# Mutating a minibinder against bacterial acylphosphatase

The binder covers a patch of bacterial acylphosphatase made up of a helix bearing aromatic and charged side chains, the glycine-rich loop leading into it, a proline- and serine-containing loop, and parts of nearby strands.

Target sequence: MLIARHYVIAGRVQGVGFRYFVEGAAAREGVHGWVRNLPDGRVEAHIEGDADAVERVEAALRRGPSSSRVEDVVVDEQRPTGRPTGFTIR

The starting binder has 87 residues and three helices: MEEEEEREEEREELRRIVIRLFNAVKLYARVRDEERMEELVDMIWDLDKELKELKFDEEEVDREMEEVKRENRESSSSSSSSSRRRR

In silico complex, binder last:
Amino acid sequence: MLIARHYVIAGRVQGVGFRYFVEGAAAREGVHGWVRNLPDGRVEAHIEGDADAVERVEAALRRGPSSSRVEDVVVDEQRPTGRPTGFTIR
Amino acid sequence: MEEEEEREEEREELRRIVIRLFNAVKLYARVRDEERMEELVDMIWDLDKELKELKFDEEEVDREMEEVKRENRESSSSSSSSSRRRR
């Protein structure tokens, strides 16, 4: 089942590595979308793909690396585009 | 003069760290074992910590990463960092 979700992630998560971590997770699970750092220190992402794959990426985002502190994840369901756009860093 | 040598050393250090980051992310995307995945995630974050400690900003790292990715795809050719056809 194809789904799309939009994320805003807060906590001690902003750094170059978090975006590349998300890129790696997306590549691993075969989802499409993008990730970027927001000026206010949060991280914003759009992830679209198979429901199980999106769920696995989302779990990775919430857990983060052992040294990070993800404090809040705001998730909004989106209408999937259905296009295999790849995953980009903005 | 000393500033130019210091900047060259910084660029070389940036490149070494970015190559390690590229390889770690590439492996993370392929591995199936959860213990290996966790080790690679920790490595990615250790490399990010190194980048912050050396005060490399997001744009410098992204530019260098694009060069590393391009070199990985091609054995002998390159291009610059803008959007679309121009960089």
């Amino acid at each position: 089942m194809l789904i799309a979700r939009h994320y805003v992630i807060a906590g001690r998560v902003q750094g170059v590595g978090f975006r590349y971590f998300v890129e790696g997770a997306a590549a691993r699970e075969g989802v499409h979308g993008w990730v970027r750092n927001l000026p206010d220190g949060r991280v914003e992402a759009h992830i679209e793909g198979d429901a199980d794959a999106v769920e696995r990426v989302e779990a990775a985002l919430r857990r983060g690396p052992s040294s990070s502190r993800v404090e809040d994840v705001v998730v909004d369901e989106q209408r999937p585009t259905g296009r295999p756009t790849g995953f980009t860093i903005r | 003069m000393e500033e130019e040598e210091e900047r060259e050393e910084e660029r070389e250090e940036l490149r070494r760290i970015v190559i390690r980051l590229f390889n770690a992310v590439k492996l993370y995307a392929r591995v199936r074992d959860e213990e290996r995945m966790e080790e690679l995630v920790d490595m990615i974050w250790d490399l990010d910590k190194e980048l912050k400690e050396l005060k490399f900003d997001e744009e410098e790292v992204d530019r260098e990463m694009e060069e590393v990715k391009r070199e990985n795809r091609e054995s002998s050719s390159s291009s610059s960092s803008s959007s679309r056809r121009r960089r």

All structures and outcomes here are computed rather than measured, with each effect resting on how a structure prediction model scores the interface. Each mutant is made from the working design, the best binder so far, and compared with it.

## Valine 61 to isoleucine

Binder Val61 rests against target Val16. What does a slightly larger side chain do?

The ranking hardly moves, so the mutation is not kept. Ile61 still meets Val16, although binder Asp48 stops leaning on that residue.

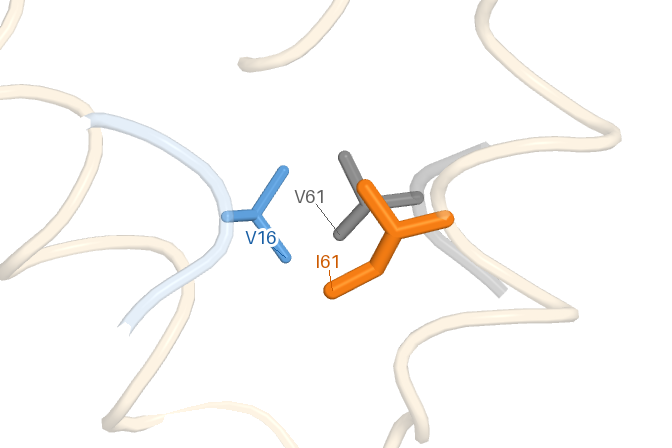
Valine 61 to isoleucine beside target Val16, with the old side chain gray, the new one orange and the target blue. Here and below, any dashes link polar atoms that lie close in one sampled model; the description keeps to bonds found in a majority of the models.

## Aspartate 62 to glutamate

Binder Asp62 forms a salt bridge with target Arg19 and a hydrogen bond with target Tyr20. How does a longer acid compare?

It ranks far worse, and the binder cannot be placed reliably. Since the charge is unchanged, side-chain length probably matters.

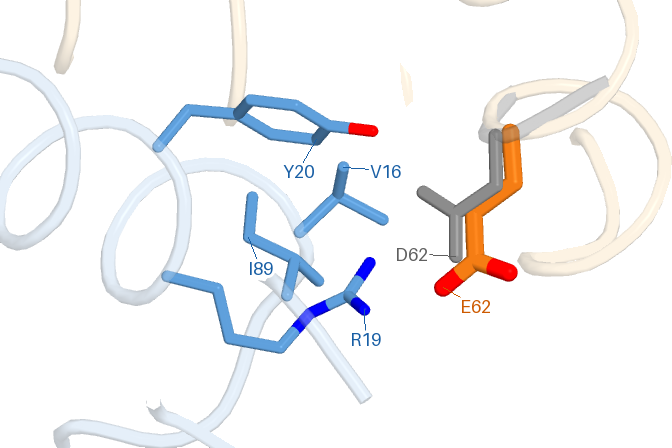
Aspartate 62 to glutamate, overlaid on the earlier pose, with target Val16, Arg19, Tyr20 and Ile89.

## Aspartate 48 to tryptophan

Binder Asp48 nestles against target Gly15, Val16 and Gly17, hydrogen-bonding to the backbone of the last two. What follows from an aromatic ring here?

A predicted loss follows, with an uncertain pose. The loop's backbone amides likely suit a small carboxylate, whose hydrogen bonds tryptophan cannot reproduce.

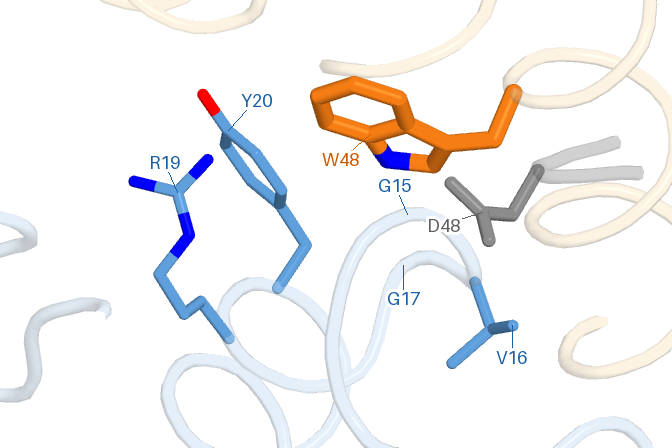
Aspartate 48 to tryptophan, with target Gly15, Val16, Gly17, Arg19 and Tyr20.

## Arginine 32 to glutamine and lysine 69 to arginine

Binder Arg32 grazes target Arg28, while binder Lys69 forms a salt bridge with target Glu23. How does this double mutant fare?

It is level with the working design and is not adopted. Gln32 has no stable contact, Arg69 preserves the bridge, and binder Trp45 picks up target Val13.

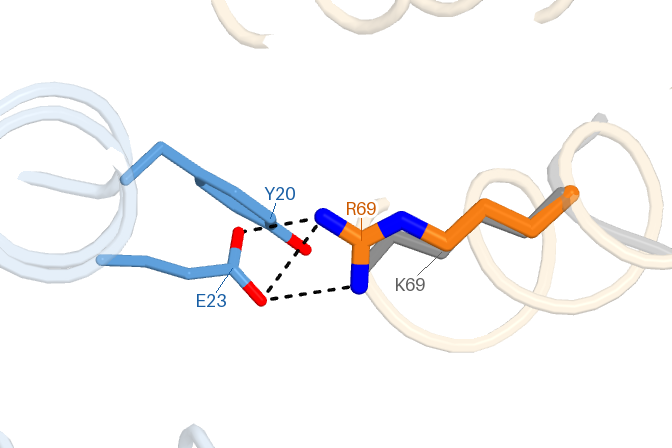
Lysine 69 to arginine, with target Tyr20 and Glu23.

## Glutamate 58 to aspartate

Binder Glu58 makes a salt bridge with target Arg19 and a hydrogen bond with target Asn37. What happens when it is shortened?

The score is about the same, and Glu58 stays. Asp58 keeps the hydrogen bond and meets target Val16 in place of Arg19, suggesting that this bridge is replaceable.

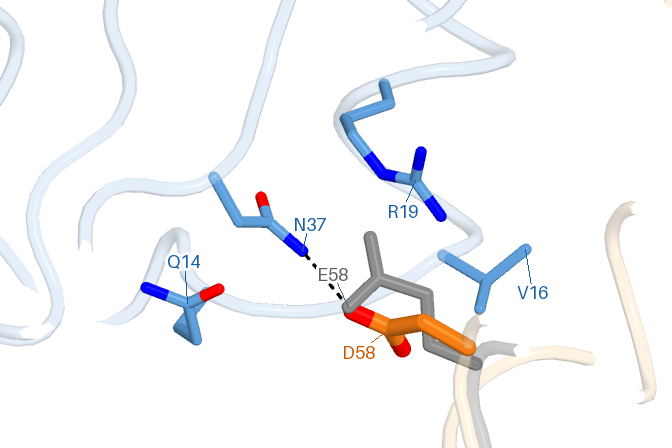
Glutamate 58 to aspartate, with target Gln14, Val16, Arg19 and Asn37.

## Valine 31 to lysine and methionine 65 to isoleucine

Binder Val31, in a loop, makes a backbone hydrogen bond to target Arg28, and binder Met65 lies against target Tyr20. What comes of changing both?

The mutant is far inferior by the score and has no dependable pose. Lysine may repel Arg28, or branched isoleucine may fit Tyr20 poorly, but the effects cannot be separated.

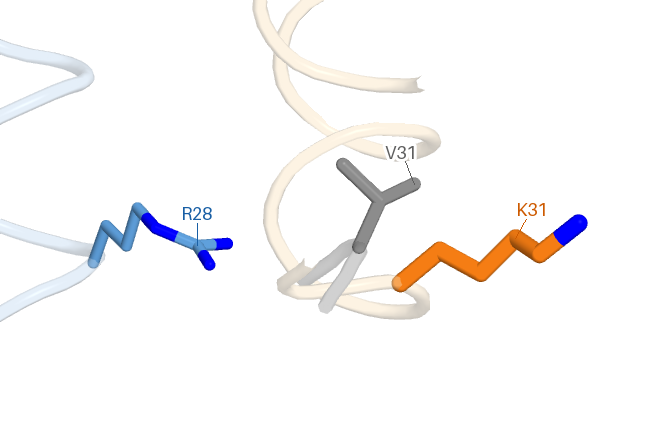
Valine 31 to lysine, overlaid on the earlier pose, with target Arg28.

## Alanine 29 to aspartate and valine 61 to glutamate

Binder Ala29 skims target Gly24, Ala27 and Arg28, and binder Val61 touches target Val16. How do two acids do here?

They bring a large predicted loss and leave the placement unresolved. Charge beside nonpolar surface is a plausible cost at either position.

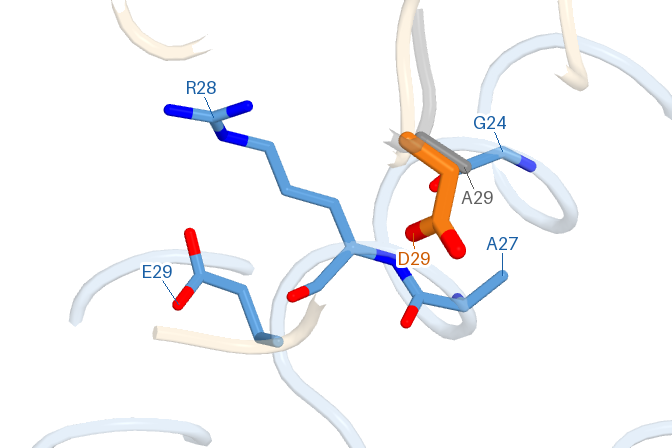
Alanine 29 to aspartate, overlaid on the earlier pose, with target Gly24, Ala27, Arg28 and Glu29.

## Glutamate 58 to serine and aspartate 62 to glutamate

Both of these binder acids pair with target Arg19. Where does the double mutant rank?

It ranks far worse, with no trustworthy pose. Glu62 alone already causes a large loss, so little can be learned about Ser58.

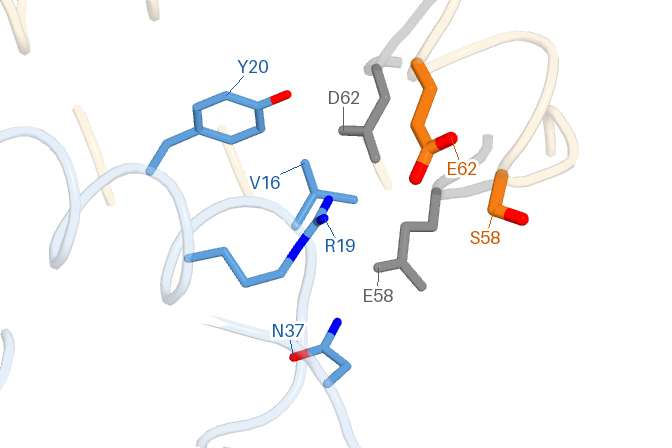
Glutamate 58 to serine and aspartate 62 to glutamate, overlaid on the earlier pose, with target Val16, Arg19, Tyr20 and Asn37.

## Methionine 43 to arginine

Binder Met43, in the second helix, has no lasting target contact. Does a charge here matter?

The result is essentially a tie, and Met43 remains. Arg43 also stays clear of the target, which probably explains the tolerance, though binder Trp45 gains contact with target Val13.

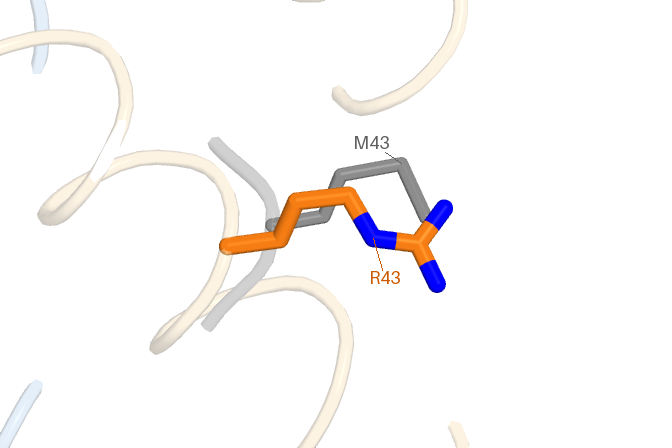
Methionine 43 to arginine, with no target residue near enough to draw.

## Arginine 32 to glutamine

Binder Arg32 only brushes target Arg28. What does neutralizing it do on its own?

Little changes by the score, and the mutation is left behind. Gln32 finds no regular partner, and the neighboring positive charges apparently cost little.

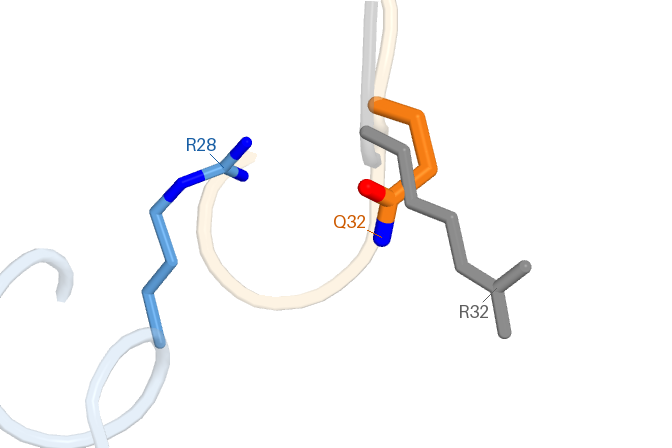
Arginine 32 to glutamine, with target Arg28.

## Lysine 69 to glutamate

Binder Lys69 pairs with target Glu23. What is the effect of reversing its charge?

The mutant is inferior by the score. Glu69 sets one acid near another, and since arginine is tolerated here, positive charge seems to be what counts.

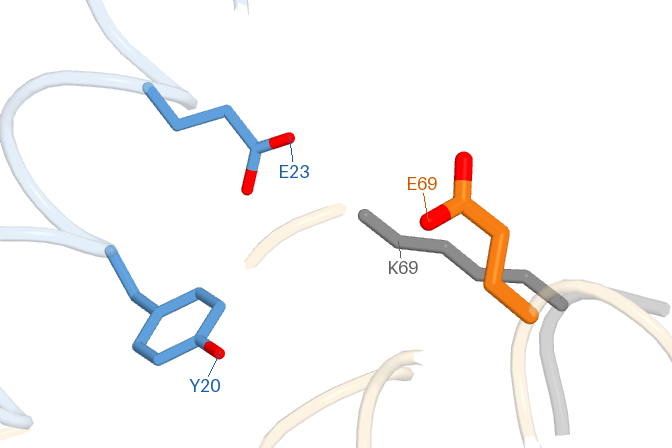
Lysine 69 to glutamate, with target Tyr20 and Glu23.

## Glutamate 58 to isoleucine

Binder Glu58 engages target Arg19 and Asn37. How does a nonpolar replacement compare?

The predicted loss is large, and the pose is uncertain. Aspartate serves here where isoleucine does not, suggesting a need for a polar, perhaps acidic, group that can bond to Asn37.

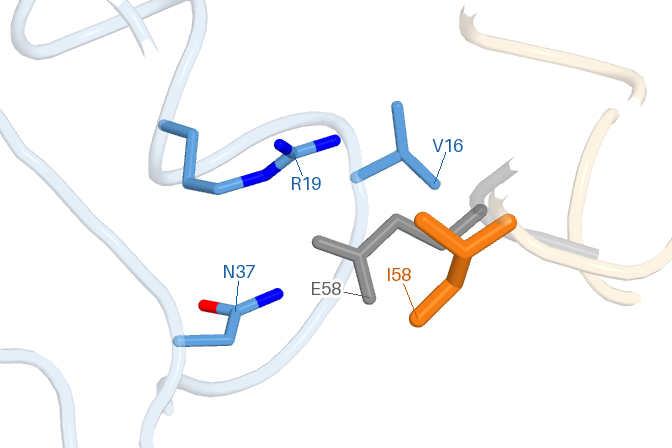
Glutamate 58 to isoleucine, overlaid on the earlier pose, with target Val16, Arg19 and Asn37.

## Leucine 21 to serine

Binder Leu21, in the first helix, makes glancing contact with target Tyr20. What does a small polar residue do there?

It ranks far worse, without a reliable placement. So light a contact does not explain this, but leucine may help hold the binder's helices together.

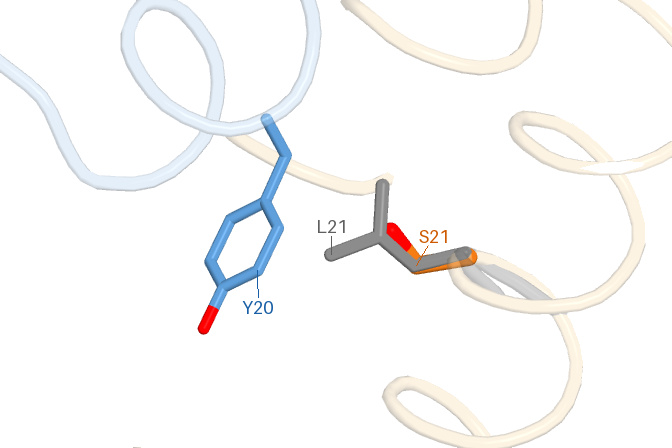
Leucine 21 to serine, overlaid on the earlier pose, with target Tyr20.

## Aspartate 62 to arginine

Binder Asp62 bonds to target Arg19 and Tyr20. How does a long, basic side chain fare?

By the score it is far inferior, and no clear pose emerges. Repulsion from Arg19 may contribute, but glutamate also loses heavily, so excess length could explain both results.

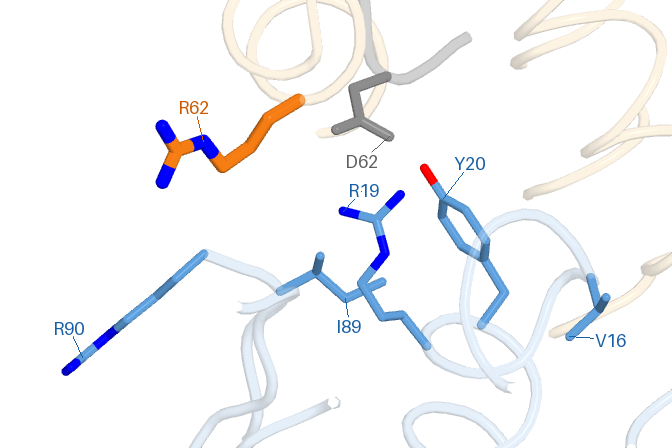
Aspartate 62 to arginine, with target Val16, Arg19, Tyr20, Ile89 and Arg90.

## Tryptophan 45 to serine

Binder Trp45, in the second helix, lies against target Pro65. What happens when its rings give way to a hydroxyl?

The predicted gain is large, and this mutant becomes the working design. Ser45 hydrogen-bonds to the backbone of target Val16, and binder Asp48 now reaches target Tyr20. Meanwhile, binder Val61 leaves target Val16, and binder Asp62 loses its bond to target Tyr20. Removing bulk probably lets the second helix settle against the glycine-rich loop.

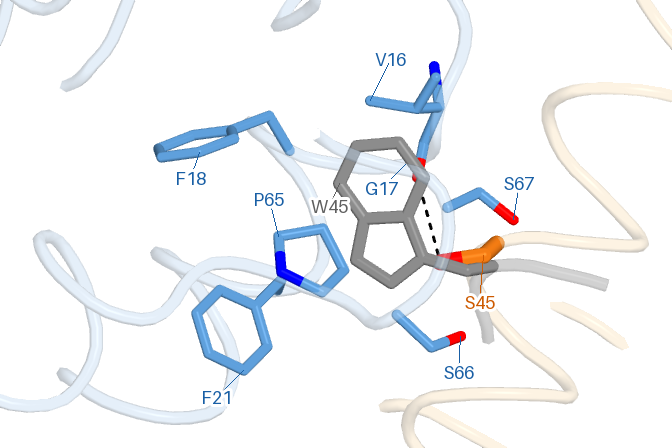
Tryptophan 45 to serine, with target Val16, Gly17, Phe18, Phe21, Pro65, Ser66 and Ser67.

## Valine 25 to arginine and valine 61 to lysine

Binder Val25 presses on target Tyr20, which binder Val61 now just grazes. What do two long, positive side chains bring?

The mutant ranks far worse and cannot be positioned with confidence. Crowding at Tyr20 or repulsion from target Arg19 could be responsible, and neither mutation can be singled out.

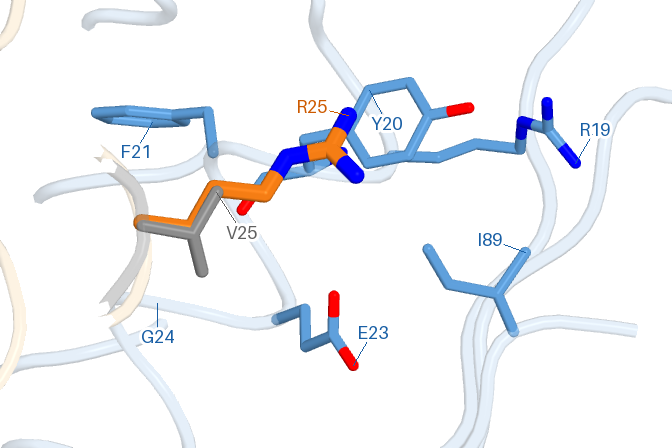
Valine 25 to arginine, overlaid on the earlier pose, with target Arg19, Tyr20, Phe21, Glu23, Gly24 and Ile89.

## Methionine 37 to isoleucine

Binder Met37 lies along target Arg28. How does another hydrophobic residue compare?

It causes a large predicted loss. Ile37 still touches Arg28, but binder Ile44 loses contact with target Gly17. Branching may shift the second helix, though the contacts hardly explain the size of the drop.

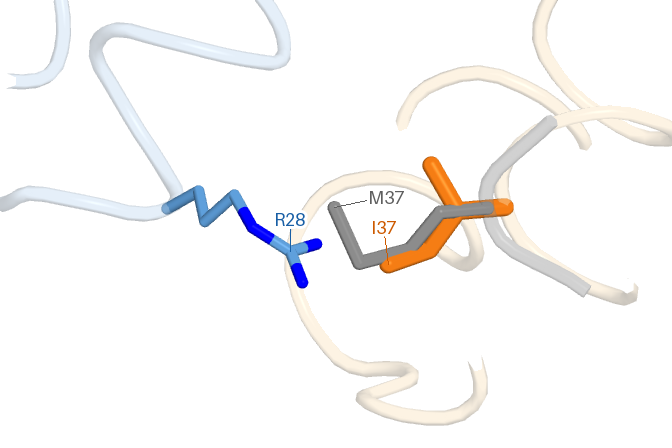
Methionine 37 to isoleucine, with target Arg28.

## Lysine 52 to tyrosine and arginine 87 to glutamine

Binder Lys52 now sits against target Gly15, while Arg87, the binder's last residue, has no consistent contact. Where does this pair of mutations rank?

It ranks better, and both are carried forward. Neither new residue touches the target steadily, so the contacts leave the gain unexplained, and neither earns sole credit.

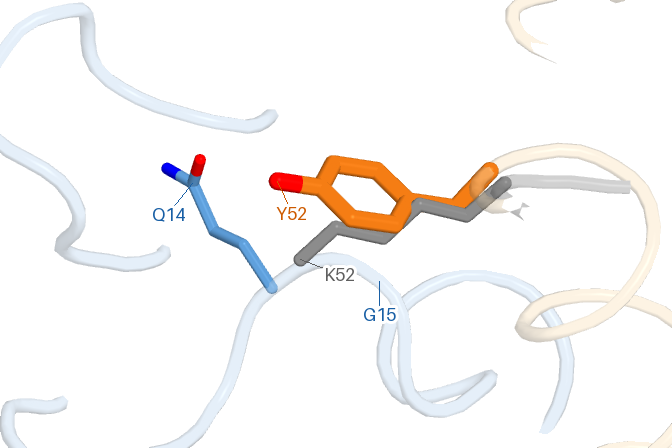
Lysine 52 to tyrosine, with target Gln14 and Gly15.

## Lysine 49 to methionine

Binder Lys49 lightly brushes target Gly15, Val16 and Ser67. What does an uncharged chain of similar length do?

The mutant is superior by the score and is kept. Met49 rests on target Val16 and Ser67, binder Ser45 adds a hydrogen bond to the Ser67 backbone, and binder Asp48 gains close contact with Val16. Methionine probably fits beside the valine without the cost of burying a charge.

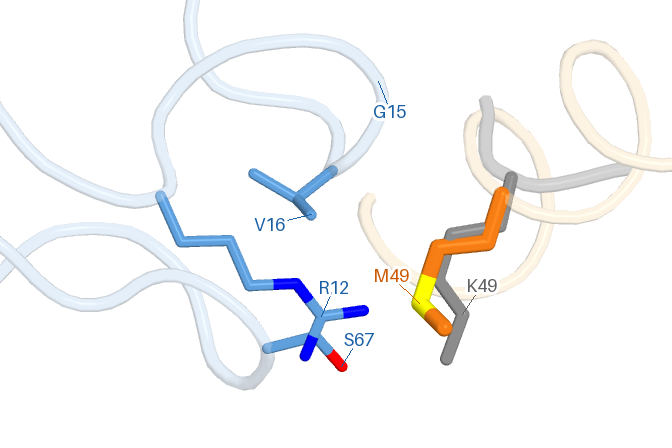
Lysine 49 to methionine, with target Arg12, Gly15, Val16 and Ser67.

## The resulting design and what the target favors

The best design overall combines tryptophan 45 to serine, lysine 49 to methionine, lysine 52 to tyrosine and arginine 87 to glutamine. It ranks far better than the start, and its interface is predicted with confidence.

Final sequence: MEEEEEREEEREELRRIVIRLFNAVKLYARVRDEERMEELVDMISDLDMELYELKFDEEEVDREMEEVKRENRESSSSSSSSSRRRQ

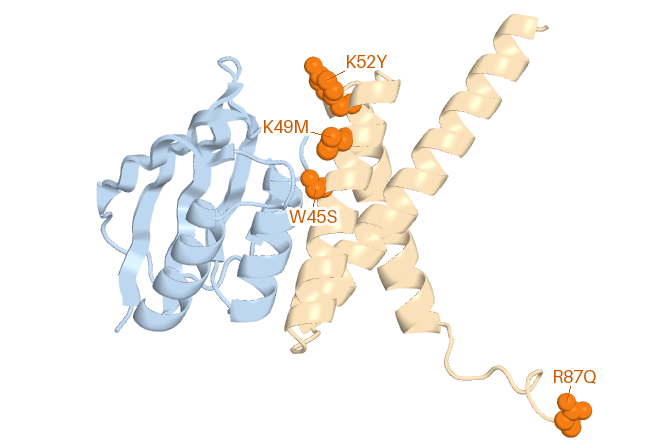
The whole final complex, with the target pale blue, the binder pale orange and side chains that differ from the start as orange spheres.

The predictions favor a second helix that fits closely against the target's loops. That means a small polar serine at binder position 45, an aspartate at 48 to bond with the backbone of target Val16 and Gly17, and a flexible nonpolar methionine at 49.

Along the target helix, the favored design offers hydrophobic side chains. Binder Leu21, Val25, Ile44 and Met65 surround target Tyr20, binder Tyr28 and Val41 cover target Phe21, and the binder's unbranched Met37 meets target Arg28. The third helix supplies matching charges: either acid at 58 near target Asn37, aspartate at 62 for target Arg19, and lysine or arginine at 69 for target Glu23.

The predictions disfavor tryptophan at binder position 45 or 48, longer side chains at 62, isoleucine at 37 or 58, serine at 21 and an acid at 69. New charges at 25, 29, 31 and 61 also look risky, although that evidence comes only from double mutants.